The starting design was a 93-residue helical minibinder, modelled against a SnoaL-like domain-containing protein from Zygosaccharomyces. It sat with its fourth helix lying across a patch of target strands and helices, while its third helix touched one edge of the site.

Target sequence: MSFPINLPFLSDREAIEDVIYRCMLSVDAADEKLFDSSLLPNATIEFNGSEVSGIQNIRRALFEKISKLDCTHHVSNIRINSSGNTASVTASVLAQHYREGEGNISNTQSLLSGGLNFFEVAKDDIDDLWRVKSWKVKTIWSEGDPTIVS

Starting design: GEEEELLEKFLESYGISDDSEDEKAKELPKSLIELYKEYKDADAEEFLKAVKEEYEEEIKEVLGDEDEADEVFFIFLNSLFYFIMALKRKRKQ

Near the beginning of helix 4, the binder's E71 formed a salt bridge with the target's R60, and its F74 rested among the target's F47, S50, E51, V52, A61 and L62. Further along, the binder's F81, Y82, M85 and A86 covered a surface that included the target's T139, W141 and P146. The binder's E45 and R89 paired with the target's K138 and E143, respectively. All structures and binding changes described here came from computation, and none was observed in an experiment. Each step was made on the best design so far, called the working design, and compared with it.

The first step was L48P, and predicted affinity fell. The binder's L48, in helix 3, had only grazed the target's N48, and the variant could not be placed on the target with confidence. Proline lacks the backbone NH that a helix uses for hydrogen bonding, so a disturbed helix was a likelier cause than the loss of so light a contact.

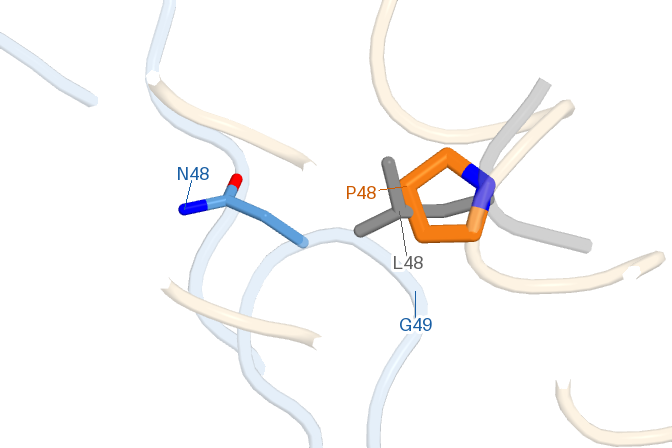
L48P beside the target's N48 and G49, with the old side chain in gray, the new one in orange and target residues in blue. Throughout, dashed lines are the polar contacts of just the one model drawn; the description keeps to bonds found in a majority of the models.

With F81R, computed binding went down sharply. The phenylalanine in helix 4 had lain against the target's N48 and T139, whereas the arginine variant had no reliable pose. Those neighbors are polar but uncharged, and probably suited a flat ring better than a flexible chain whose charge needed a partner.

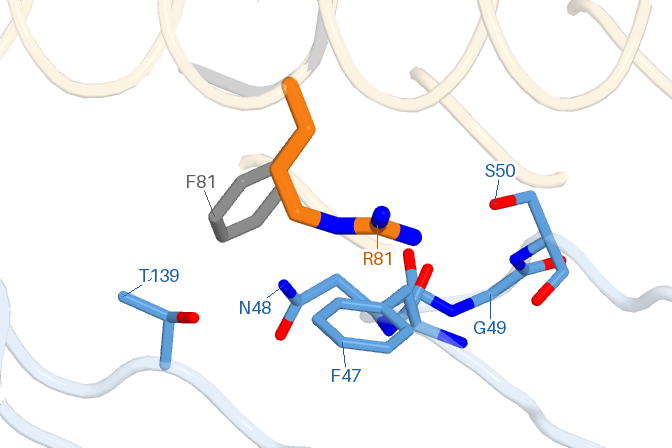
F81R laid onto the earlier design's pose, near the target's F47, N48 and T139.

E68F/F74N/Y82L/M85T was predicted to bind far worse. The binder's F74 and Y82 had both been well surrounded by target residues, its M85 had leaned on the target's W141, and its loop residue E68 had only brushed the target's R60. No dependable pose remained. Removing so much nonpolar surface from helix 4 was a plausible cause, though no one swap could be singled out.

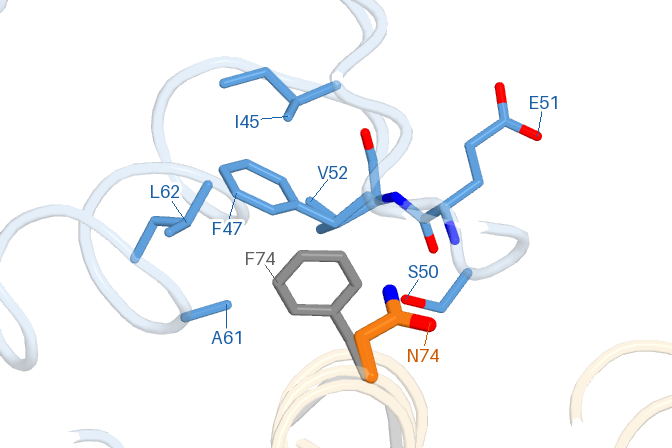
F74N laid onto the earlier design's pose, among the target's I45, F47, V52, A61 and L62.

E8R raised predicted affinity and became part of the working design. This position in helix 1 made no lasting contact with the target as either glutamate or arginine. Elsewhere, the binder's F74 exchanged its contact with the target's L62 for one with I45 and gained a backbone hydrogen bond to the target's S50. The contacts did not reveal how a distant charge reversal produced this shift.

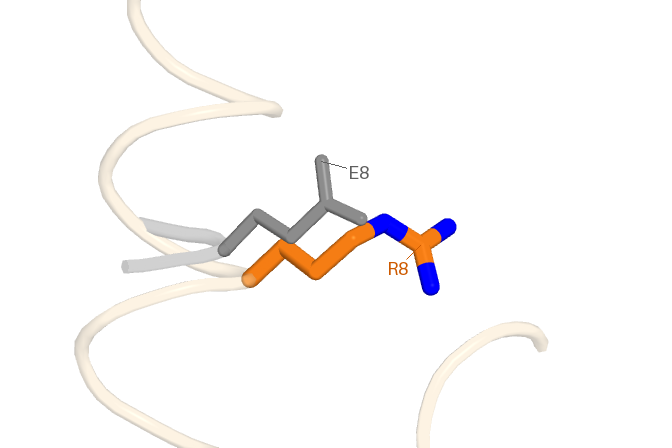
E8R, with no target residue near enough to be drawn.

The next swap, F74Y, was expected to give a much weaker binder. The phenylalanine had fitted against the target's I45, F47, V52 and A61, with S50 and E51 alongside, but the tyrosine variant could not be positioned reliably. Tyrosine differs by only a hydroxyl, which suggested that this largely nonpolar pocket had little room or hydrogen-bonding capacity to spare.

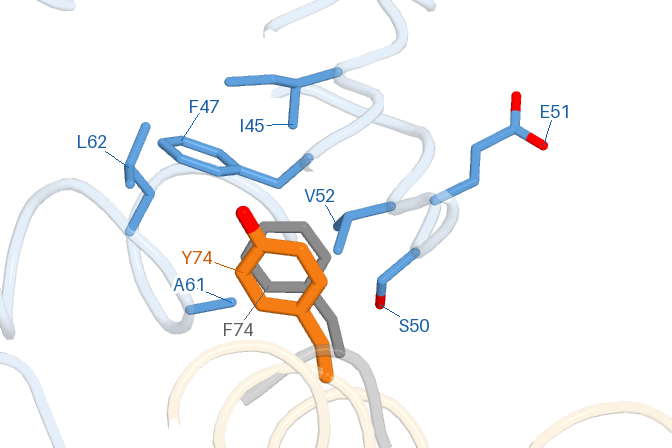
F74Y among the target's I45, F47, S50, V52 and A61.

F73V left computed binding about level and was not kept. Both side chains merely skimmed the target's S50. Although it lay next to the binder's F74 in sequence, this ring apparently added little to the interface, as one turn of a helix points neighboring residues in different directions.

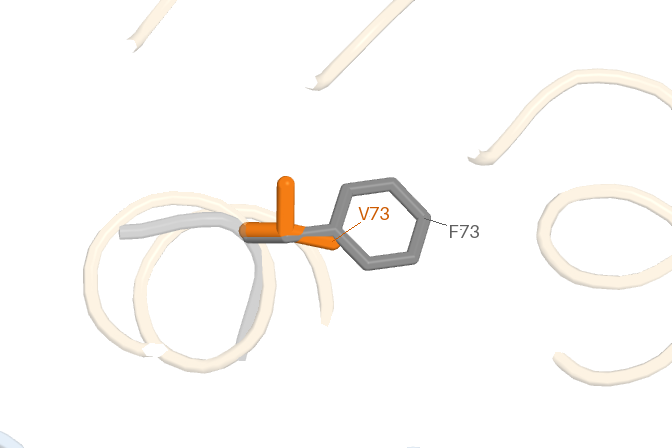
F73V, with no target residue within drawing range.

E71Q ranked far lower. The glutamate had touched the target's N57 and A61 and formed a salt bridge with R60; the neutral glutamine simply lay against R60 and A61. The binder's F74 also lost its contact with the target's I45 and its hydrogen bond to S50. One reading was that glutamine kept the bulk of a long polar side chain without the charge pairing that offset it.

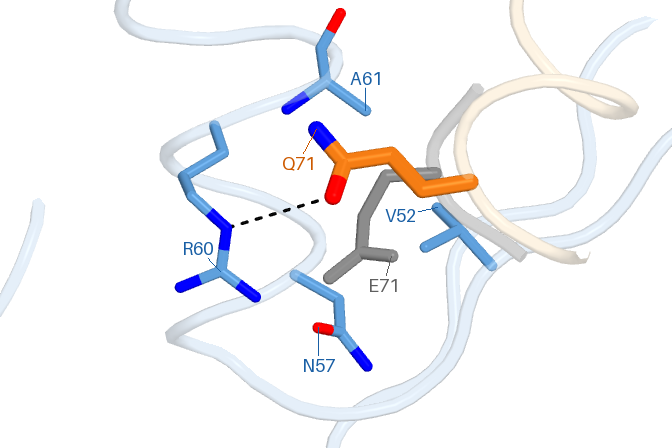
E71Q near the target's N57, R60 and A61.

Predicted affinity dropped steeply with F74L. The ring's contacts around the target's I45, F47 and V52 gave way to an uncertain pose. Leucine is nonpolar, but smaller and branched, so this result and that of tyrosine together implied that the pocket favored the particular shape of phenylalanine.

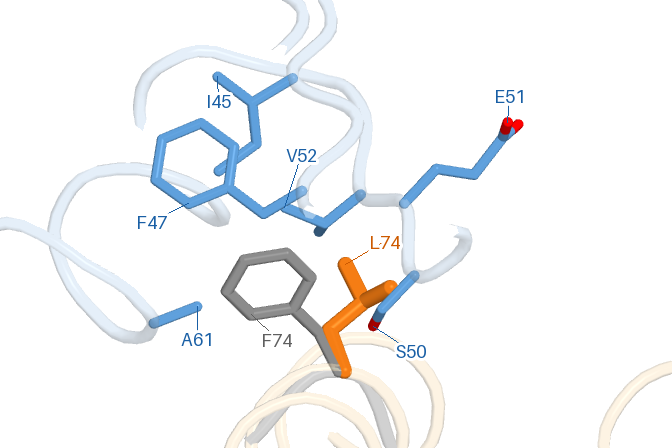
F74L laid onto the earlier design's pose, facing the target's I45, F47, V52 and A61.

For E68D, computed binding went down. In the working design, this loop glutamate formed a salt bridge with the target's R60, while aspartate held no steady target contact. It carried the same charge on a chain one carbon shorter, and perhaps could not reach. The hydrogen bond from the binder's F74 to the target's S50 disappeared as well.

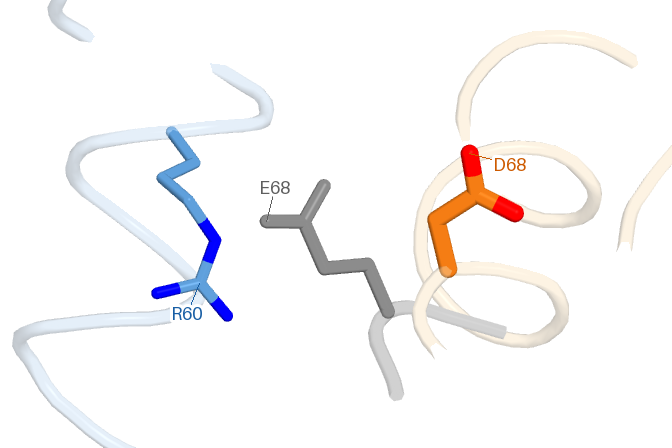
E68D and the target's R60.

A86M was predicted to bind much worse. Alanine and methionine both touched the target's P146, so the extra length brought no new partner. Back along helix 4, F74 lost its hold on the target's I45 and its hydrogen bond to S50. A bulky residue at this close approach may have nudged the helix out of place.

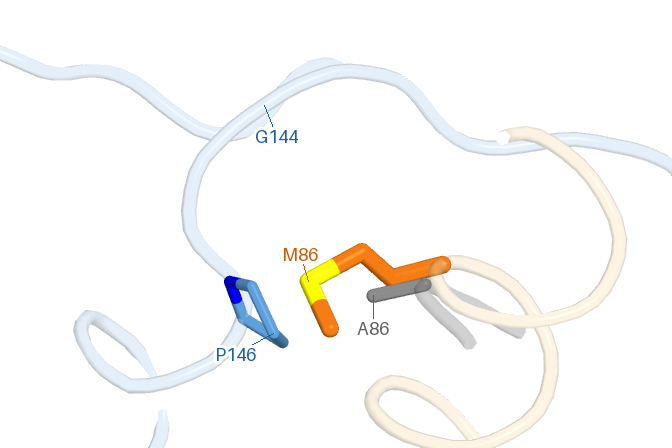
A86M beside the target's G144 and P146.

The combination Y14K/E45T/E71S/F73T ranked lower. The binder's T45 still touched the target's N48 but could not keep the salt bridge to K138. Its S71 traded the salt bridge with the target's R60 for hydrogen bonding to N57, while positions 14 and 73 had little target contact before or after. The effects of the individual swaps could not be separated.

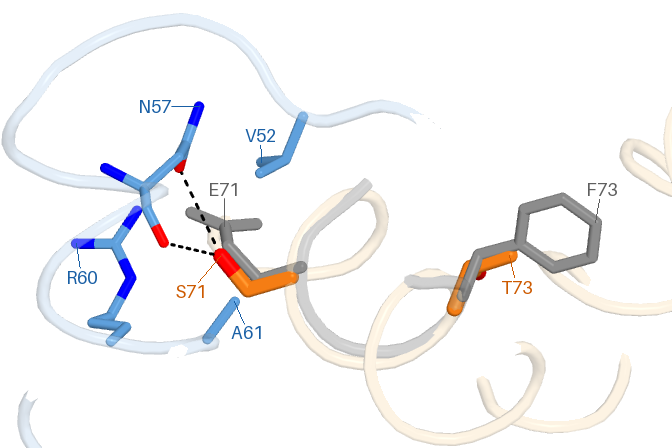
E71S and F73T, shown with the target's V52, N57, R60 and A61.

After K52V, predicted affinity fell. The lysine in helix 3 had lightly touched the target's G49 and E51, and valine brushed only G49. Losing a positive charge near that glutamate may have mattered, as may valine's poorer fit to helical geometry, but such faint contacts left the cause unsettled.

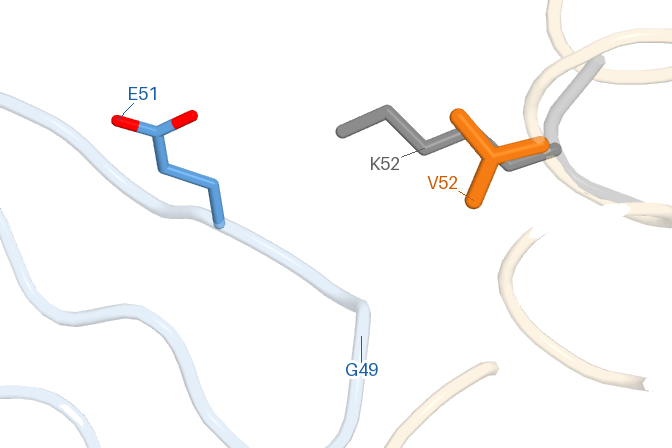
K52V near the target's G49 and E51.

E68Q/E71W/F81W/Y82N was expected to be a far weaker binder, and it yielded no trustworthy pose. The swaps removed both glutamates that had paired with the target's R60 and enlarged the ring lying against its N48 and T139. They also took away the binder's Y82, which had contacted the target's L111, S142, P146 and V149 and hydrogen-bonded to T139. Any of these changes could have contributed.

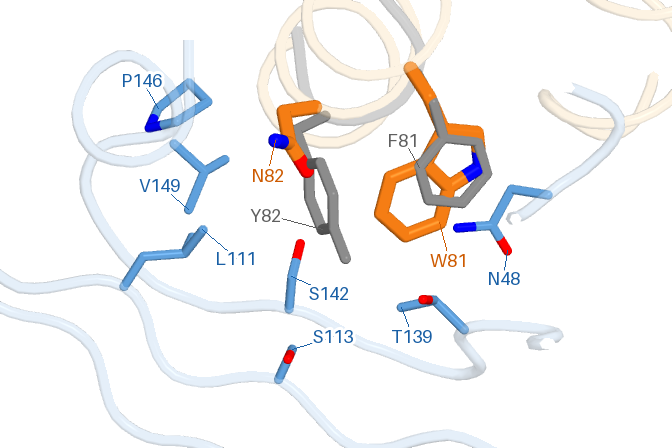
Y82N and F81W laid onto the earlier design's pose, near the target's N48, L111, T139, S142 and V149.

With E71A, computed binding went up greatly, and the swap was carried forward. Alanine gave up the salt bridge yet nestled against the target's N57, R60 and A61, while the binder's S79 gained a hydrogen bond to the backbone of the target's V149. A small, helix-favoring residue probably let the two surfaces meet comfortably. The binder's F74 lost its hydrogen bond to the target's S50 here too, so neither that bond nor the salt bridge was required for a good prediction.

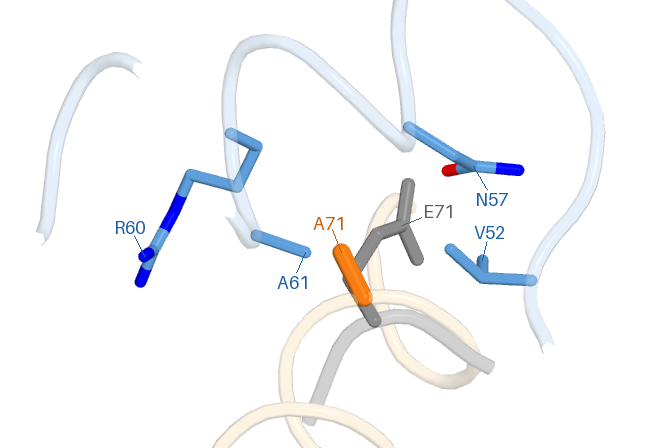
E71A facing the target's N57, R60 and A61.

At the same position, A71N ranked much lower. Asparagine touched the target's N57 and A61 but no longer R60, and the binder lost both the F74 contact with the target's I45 and the new S79 hydrogen bond. Like glutamine, it suggested that a polar amide was poorly accommodated where a methyl group sufficed.

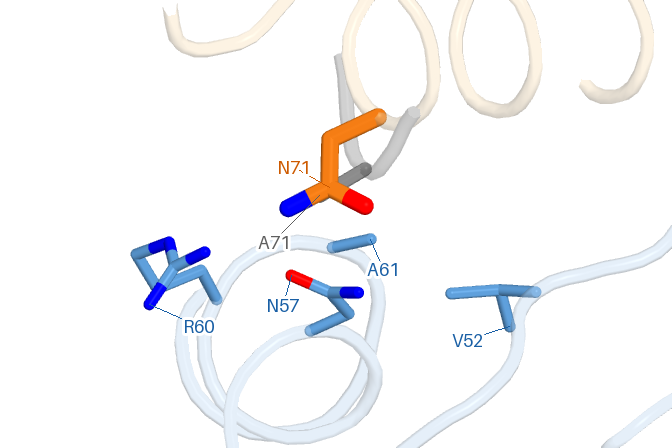
A71N with the target's N57, R60 and A61.

A71V/F83L/M85F/A86S was predicted to bind worse. Valine kept alanine's partners, and the binder's F85 spread beyond the target's W141 to T139, I140 and S142. However, S86 only grazed the target's P146, as position 83 did before and after, and the binder's Y82 lost contact with the target's L111 and S142. Wider contact at one position may have come at a neighbor's expense, although no swap was isolated.

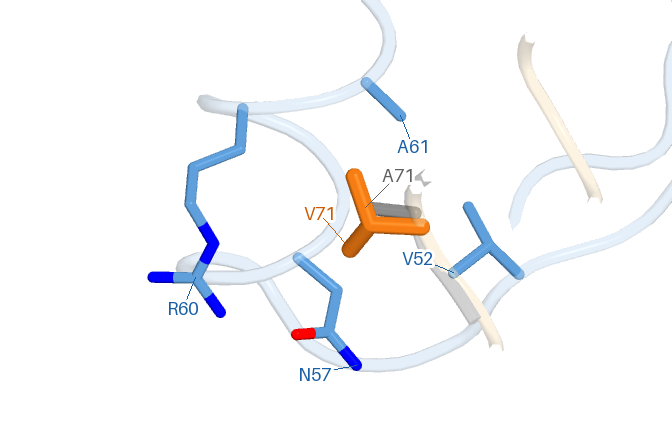
A71V near the target's V52, N57, R60 and A61.

E68N made essentially no difference to predicted affinity, and the working design stayed as it was. Asparagine remained against the target's R60 but could not form glutamate's salt bridge. With alanine at binder position 71, that charge pair therefore seemed dispensable. The earlier aspartate, tested before that alanine was present, had lost steady contact altogether.

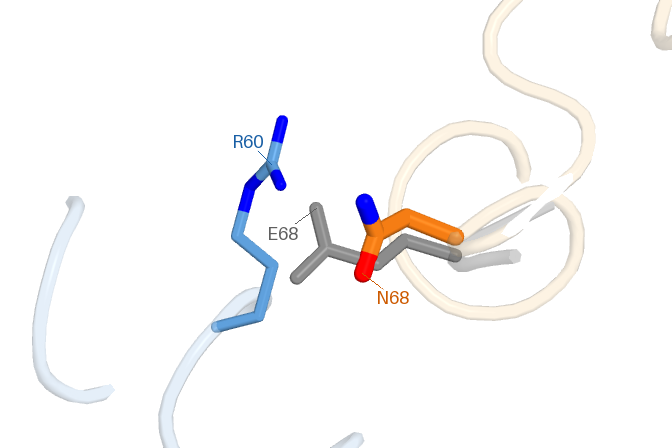
E68N beside the target's R60.

E68N/V72D/L77M/Y82F was expected to be a stronger binder and became the working design. The binder's V72 had scarcely reached the target's R60, but D72 formed a salt bridge with it, as did the unchanged loop residue D65, while N68 stayed alongside. F82 kept tyrosine's contacts with the target's L111, S142 and V149 without the hydrogen bond to T139, and M77 touched the target's S50 more lightly than leucine had. The new charge pairing was a plausible source of the gain, but only E68N had been tried alone, with no evident effect.

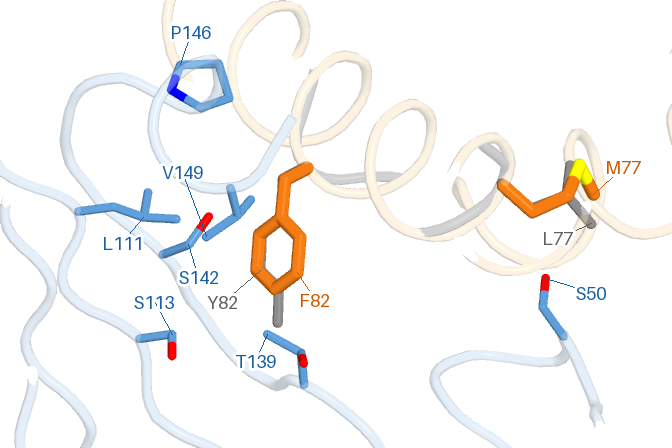
Y82F and L77M, shown with the target's S50, L111, T139, S142 and V149.

This was the best design overall. It carried E8R/E68N/E71A/V72D/L77M/Y82F, had a confidently modelled interface, and was predicted to bind far better than the starting design.

Final design: GEEEELLRKFLESYGISDDSEDEKAKELPKSLIELYKEYKDADAEEFLKAVKEEYEEEIKEVLGDEDNADADFFIFMNSLFFFIMALKRKRKQ

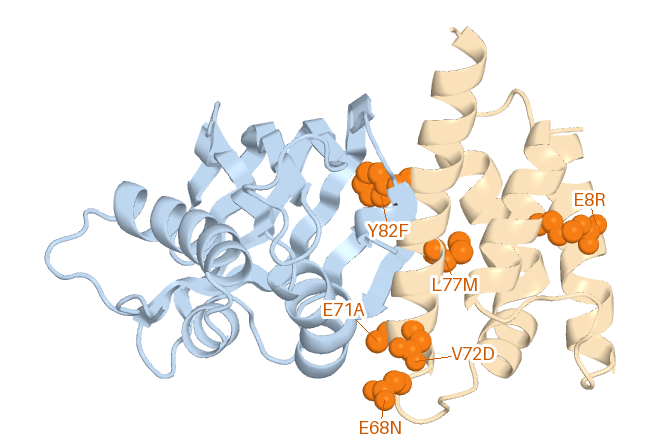
The final complex, with the target in pale blue, the binder in pale orange and the side chains changed from the start as orange spheres.

For this target, the predictions favored a binder whose helix 4 placed phenylalanine at 74, in the pocket around the target's I45, F47 and V52, and at 81, against its N48 and T139. An aromatic ring at binder position 82 covered the target's L111 and V149, apparently without needing a hydroxyl. Alanine was preferred at binder positions 71 and 86, facing the target's N57 and R60 at one end and P146 at the other. Around these, the best design set I75 against the target's A61 and K65, S79 against its S150, and M85 against its W141. It also matched the target's charges, with D65 and D72 for R60, E45 for K138 and R89 for E143, though none of those pairs was tested alone. The predictions argued against tyrosine or leucine at binder position 74, arginine at 81, amides at 71, a long side chain at 86, aspartate at 68, and proline at 48 or valine at 52 in helix 3.